Researcher: How does a binder cover exposed leucine and tryptophan side chains when charged residues surround them? That is the problem at this helical site on the ECF RNA polymerase sigma-E factor from Microbulbifer.

The target sequence is MDLRDQLFQQAITEYAEGISRIARSYVRTTAEHEDLLQEIWLGLWRALPSFRGDASLKTFVYRIAHNRCVTEIARRKPQHVGEEELMTLPDSQAGPDERLAEERKSERLLVAVKKLPLGLRQTLTLRLEGLSYTEISEVLGISESNIAVRLNRAKERLNICLSGGE

The starting 89-residue minibinder is STAAERLARLLRDLVEVLKELIEKGDEDALPGGEGGRQIFQAVLNRLYRFLEIDPGNEKLREATEAFERGVDAKDARAIIRAAEAILSL

Co-folded model of the target and the binder:
């Protein structure tokens, strides 16, 4: 397995779940989610020959995911977006009471995140996946002080949204 | 947009990437590991899903099978030809 394949497999193994969660906040249907994920991975595969190690693989991968999510938003028109083709993402499944309650909290959080203005959503979703302020700054190209302001605003809006839903 | 339009967009993006690899002389850089197979397998799964809906579509089946053979052979040009055949449907 050559270096490009090793890096690609590492990226999938380490970051696919986080990237999948981020991408969910930019799409309305399972089909759109799958399409966006494939576009992200194809973009990574195309870009890996140019990876020089100046930034971490983590930052490189999340930057590609971020850029594809921005493109996804720019292409969507509200009157033609996917509700007519596929059901919305599932919002529950049968299971133990603790598991069901946790899934409902995750679904409510996703809905609230989708209501955030784009810049707040971008910053918050990267933070929720565990990126440091330095890493978020590298991905988004904004200052760490701007990140702090955005995160405070995102938390405020989420508190209002989630309190209104309780 | 429709599921067919989304698949067509994905195939066009894939064709563009493969043509760029060939143009740069990197056609041997097709991913051969489990990670690379995920890209092509996802495309194949969607193509076979369309065939489940329209099982009498012989042109789609032939092009899908050609795509799969190209993937198995790691043949970027064969993959491109098959993808372009699908796009013409």
């Amino acid at each position: 397995m050559d270096l490009r394949d090793q890096l690609f497999q590492q990226a999938i193994t380490e970051y696919a779940e986080g990237i999948s969660r981020i991408a969910r906040s930019y799409v309305r249907t399972t089909a759109e989610h799958e399409d966006l994920l494939q576009e992200i991975w194809l973009g990574l595969w195309r870009a890996l020959p140019s990876f020089r190690g100046d930034a971490s693989l983590k930052t490189f991968v999340y930057r590609i995911a971020h850029n594809r999510c921005v493109t996804e938003i720019a292409r969507r028109k509200p009157q033609h977006v996917g509700e007519e083709e596929l059901m919305t993402l599932p919002d529950s499944q049968a299971g133990p009471d603790e598991r069901l309650a946790e899934e409902r909290k995750s679904e409510r959080l996703l809905v609230a995140v989708k209501k955030l203005p784009l810049g707040l959503r971008q910053t918050l979703t990267l933070r929720l996946e565990g990126l440091s302020y330095t890493e978020i700054s590298e991905v988004l190209g904004i200052s760490e002080s701007n990140i702090a302001v955005r995160l405070n605003r995102a938390k405020e809006r989420l508190n209002i949204c989630l309190s209104g839903g309780e | 947009s429709t599921a067919a339009e989304r698949l067509a967009r994905l195939l066009r993006d894939l064709v563009e990437v493969l043509k760029e690899l060939i143009e740069k002389g990197d056609e041997d850089a097709l991913p051969g590991g489990e990670g690379g197979r995920q890209i092509f397998q996802a495309v194949l799964n969607r193509l076979y899903r369309f065939l489940e809906i329209d099982p009498g579509n012989e042109k789609l089946r032939e092009a899908t099978e050609a795509f799969e053979r190209g993937v198995d052979a790691k043949d970027a040009r064969a993959i491109i030809r098959a993808a372009e055949a699908i796009l013409s449907l």

Modeller: All structures and outcomes here are computed predictions, untested by experiment.

Researcher: Binder D13, on helix 1, only grazes target L42. Hypothetically, would D13M make binding worse or better?

Modeller: Better, by prediction, so it becomes the current lead. M13 lies against target E39, L42 and R68, and binder R9 gains a salt bridge to target E72. Methionine probably covers nonpolar surface that a short, charged aspartate cannot.

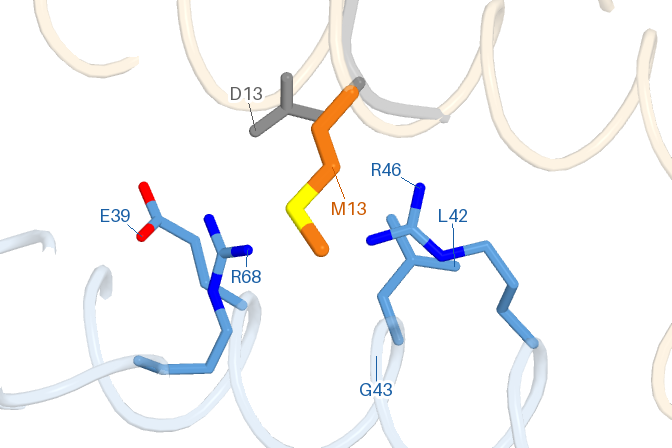
D13M, with the old side chain gray, the new one orange, and target E39, L42, G43, R46 and R68 blue. These views use one predicted model apiece and draw its polar contacts as dashes; the discussion ignores those that don't recur across predictions.

Researcher: M13K replaces that methionine against target E39, L42 and R68. Does it give better affinity than the current lead has?

Modeller: No, poorer predicted affinity, so M13 stays. Lysine loses the packing and sits near target R68, where the two positive charges likely repel.

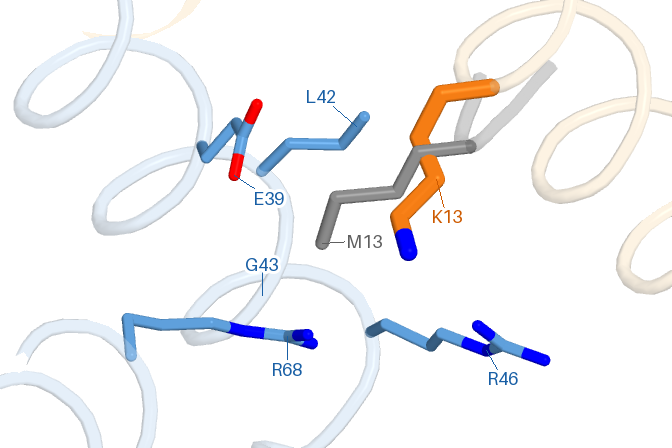
M13K beside target E39, L42 and R68.

Researcher: Binder E34, on helix 3, hardly reaches target Q9. I claim the E34Q variant binds better than the current lead. Agree or disagree?

Modeller: Disagree; it's predicted to be about equal and isn't kept. Glutamine makes the same marginal contact, suggesting that charge matters little here.

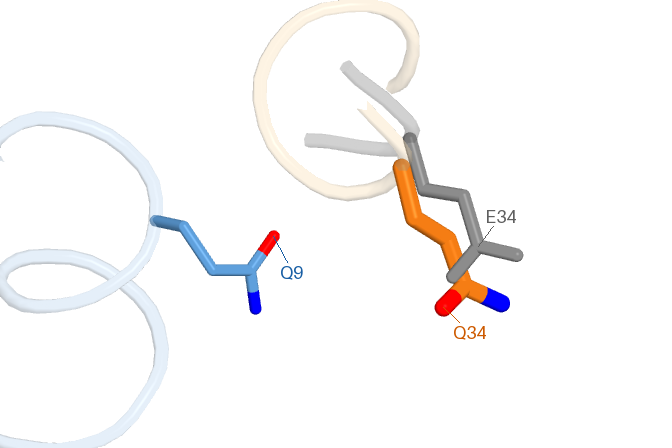
E34Q near target Q9.

Researcher: Binder G36, on helix 3, just brushes target F8 and Q9. Is G36D likely to make the binder stickier?

Modeller: No, it's predicted to be less sticky, so glycine stays. Aspartate touches target W45 and hydrogen-bonds to it, but the cost of stripping water from a charge beside aromatic rings may outweigh that bond.

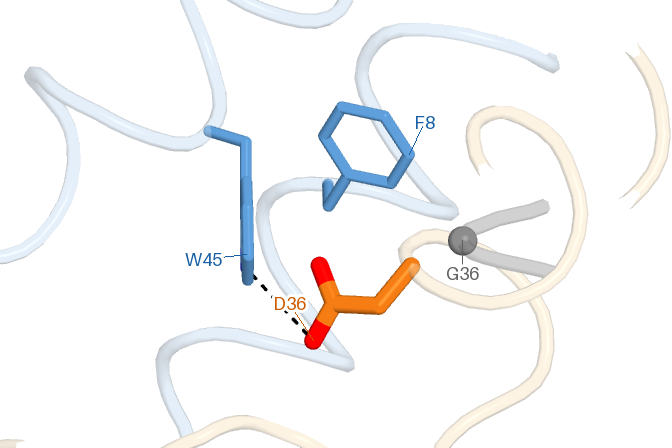
G36D with target F8 and W45.

Researcher: Binder R9, on helix 1, forms salt bridges with target E39 and E72 and rests against target R75 despite their like charges. Tag the R9L variant as better, worse or a tie.

Modeller: Worse, by a large predicted margin. No reliable bound structure emerges, so there are no new contacts to read. A greasy side chain plausibly suits this charged patch poorly.

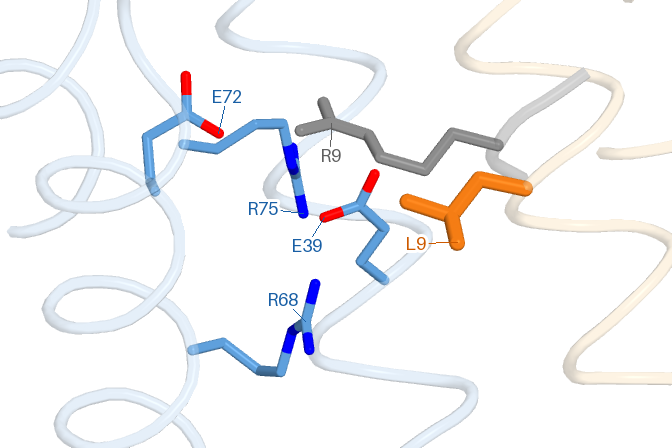
R9L with target E39, R68, E72 and R75.

Researcher: So the binder keeps R9, paired with target E39 and E72. Would R9E, hypothetically, make binding worse or better?

Modeller: Far worse in the prediction, again without a trustworthy pose, and R9 stays. Glutamate would presumably repel the two acids that arginine attracts.

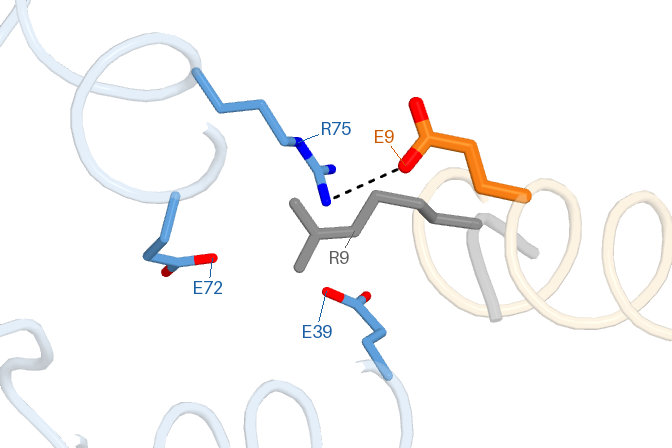
R9E with target E39, E72 and R75.

Researcher: Binder G32, on helix 2, has minimal contact with target D5. Does G32E improve affinity over the current lead?

Modeller: No, computed affinity is about equal, and glycine remains. The new glutamate makes a backbone hydrogen bond to target D5 but brings two negative charges together, and the effects may cancel.

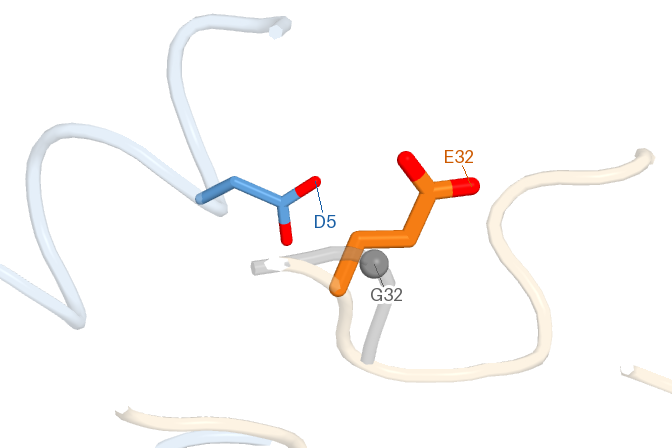
G32E near target D5.

Researcher: Binder A42, on helix 3, sits against target Q38. Suppose I claim the A42Y variant is the better binder. Do you agree?

Modeller: Agreed, it's predicted to bind far better and joins M13 in the current lead. Tyrosine contacts target E34 and Q38 and hydrogen-bonds to target D35. Its ring probably covers surface beyond alanine's reach, while its hydroxyl suits the polar surroundings. Elsewhere, binder V17 and L21 pick up contact with target W45.

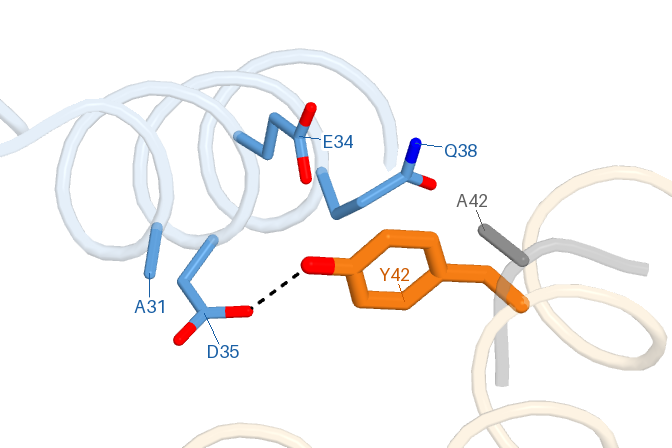
A42Y among target A31, E34, D35 and Q38.

Researcher: Binder R46, on helix 3, forms a salt bridge with target D35. Is R46K likely to make the binder stickier?

Modeller: No, modelled binding is essentially unchanged, and arginine stays. Lysine makes the same bridge, so it seems an adequate substitute.

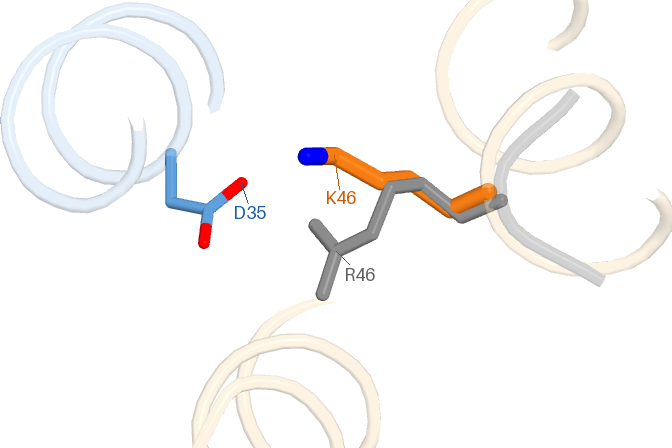
Binder R46K beside target D35.

Researcher: Binder V17, on helix 1, nestles against target L42, W45 and R46. Which tag fits V17E: better, worse or tie?

Modeller: Worse, with a large predicted loss, so valine stays. Glutamate forms salt bridges with target R4 and R46, but the contact with target L42 goes, as does the bridge from binder D26 to target R4. Burying a charge on this nonpolar patch probably costs more than the new pairs repay.

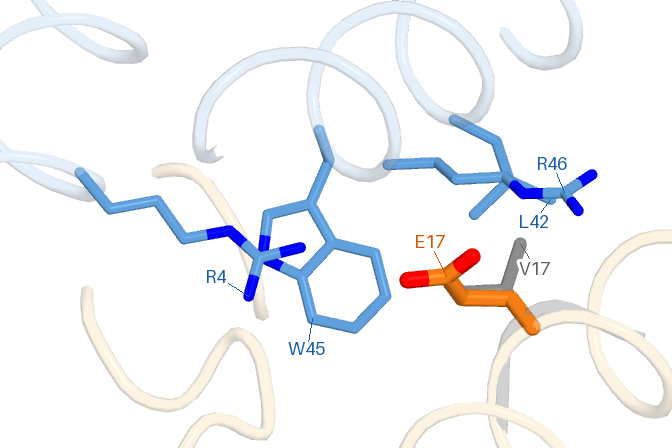
V17E with target R4, L42, W45 and R46.

Researcher: Binder G33, in a loop, only skims target D5 and W45. Hypothetically, is binding worse or better with G33S?

Modeller: Better, as modelled, and the mutation is carried forward. Serine settles against target D5, and binder G35 gains a backbone hydrogen bond to that aspartate. Being less flexible than glycine, serine may steady the loop in a useful shape.

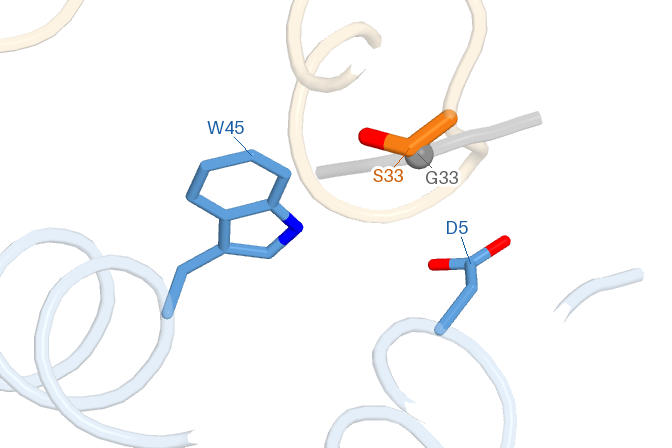
G33S near target D5 and W45.

Researcher: Binder L30, on helix 2, leans on target W45. Does L30Y give better affinity than the current lead has?

Modeller: No, expected affinity is poorer, so leucine remains. Tyrosine reaches both L42 and W45 on the target, but binder V17, L21 and A29 all lose contact with that tryptophan. The bulkier ring may crowd out its neighbours.

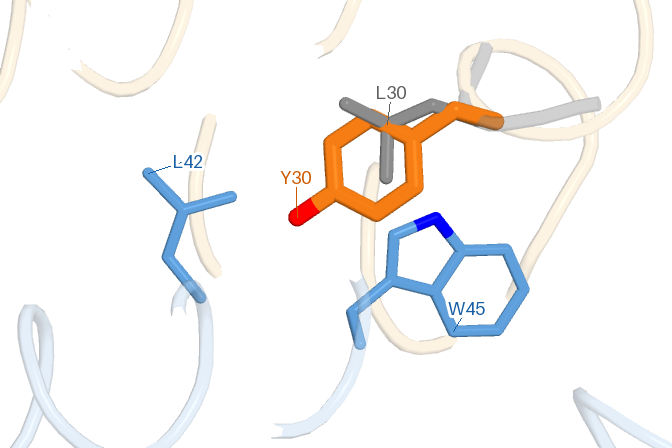
L30Y with target L42 and W45.

Researcher: Binder R46 still pairs with target D35. My claim is that R46K, now alongside S33, beats the current lead. Agree or disagree?

Modeller: Disagree; the prediction is about equal, and arginine is retained. This time lysine scarcely meets target E34 and D35, which suggests the salt bridge itself contributes little.

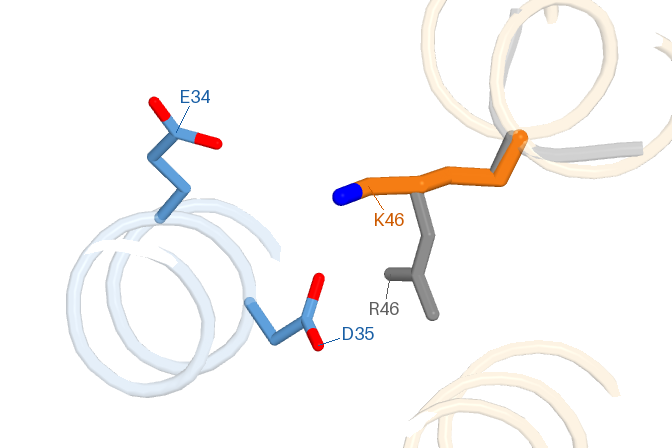
Binder R46K near target E34 and D35.

Researcher: Binder L14, on helix 1, presses against target L42. Is L14M likely to make the binder stickier?

Modeller: No, predicted binding is much the same, so leucine stays. Methionine touches target L42 only lightly, and the contacts don't explain why that carries no clear cost.

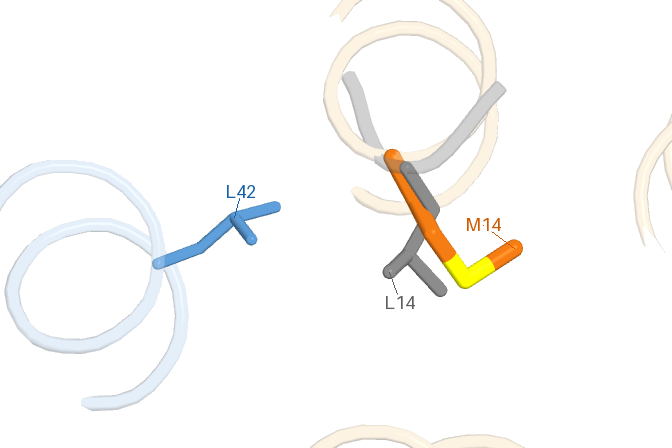
L14M beside target L42.

Researcher: In the current lead, binder R9 bridges to target E39 and lies along target R75. Tag R9Q as better, worse or a tie.

Modeller: A predicted tie, and it isn't adopted. Glutamine keeps the contact with target R75 without the like charge, while binder R6 switches from target D35 to target E39 and E72. That shift may compensate for the lost bridge. Glutamine also suits polar surroundings, though the comparison with R9L and R9E is imperfect because those variants lack binder S33 and Y42.

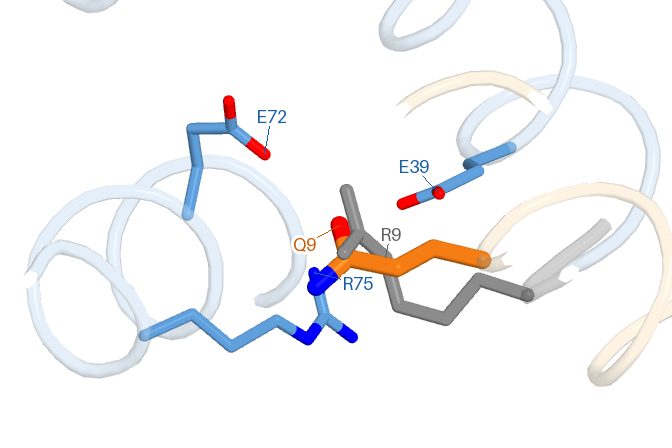
R9Q with target E39, E72 and R75.

Researcher: Which design is best overall?

Modeller: D13M+G33S+A42Y, which has a confidently modelled interface and is predicted to bind far better than the start.

Its sequence is STAAERLARLLRMLVEVLKELIEKGDEDALPGSEGGRQIFQYVLNRLYRFLEIDPGNEKLREATEAFERGVDAKDARAIIRAAEAILSL

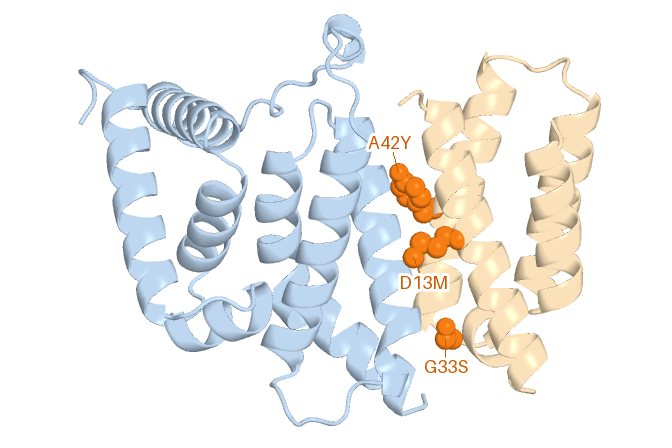
The whole final complex, with the target pale blue, the binder pale orange and the side chains changed by D13M+G33S+A42Y as orange spheres.

Researcher: What does this target want from a binder?

Modeller: The predictions favor a nonpolar centre, with binder M13, L14, V17, L21, L30 and I39 covering target L42 and W45. Beside it, they favor tyrosine at binder position 42, combining packing with a hydrogen bond to target D35, and a small polar serine at position 33, next to target D5.

Around the rim, binder R6 and R9 meet target D35 and E39, binder E16 and E20 meet target R46, and binder D26 meets target R4. Not every bridge appears essential: binder position 46 tolerates losing its own, and position 9 accepts glutamine, perhaps because R6 can step in.

On the binder, the predictions disfavor aspartate or lysine at 13, acids at 17 and 36, leucine or glutamate at 9, and a bulky tyrosine at 30. An added salt bridge or hydrogen bond seems a poor trade when it puts charge on the nonpolar centre.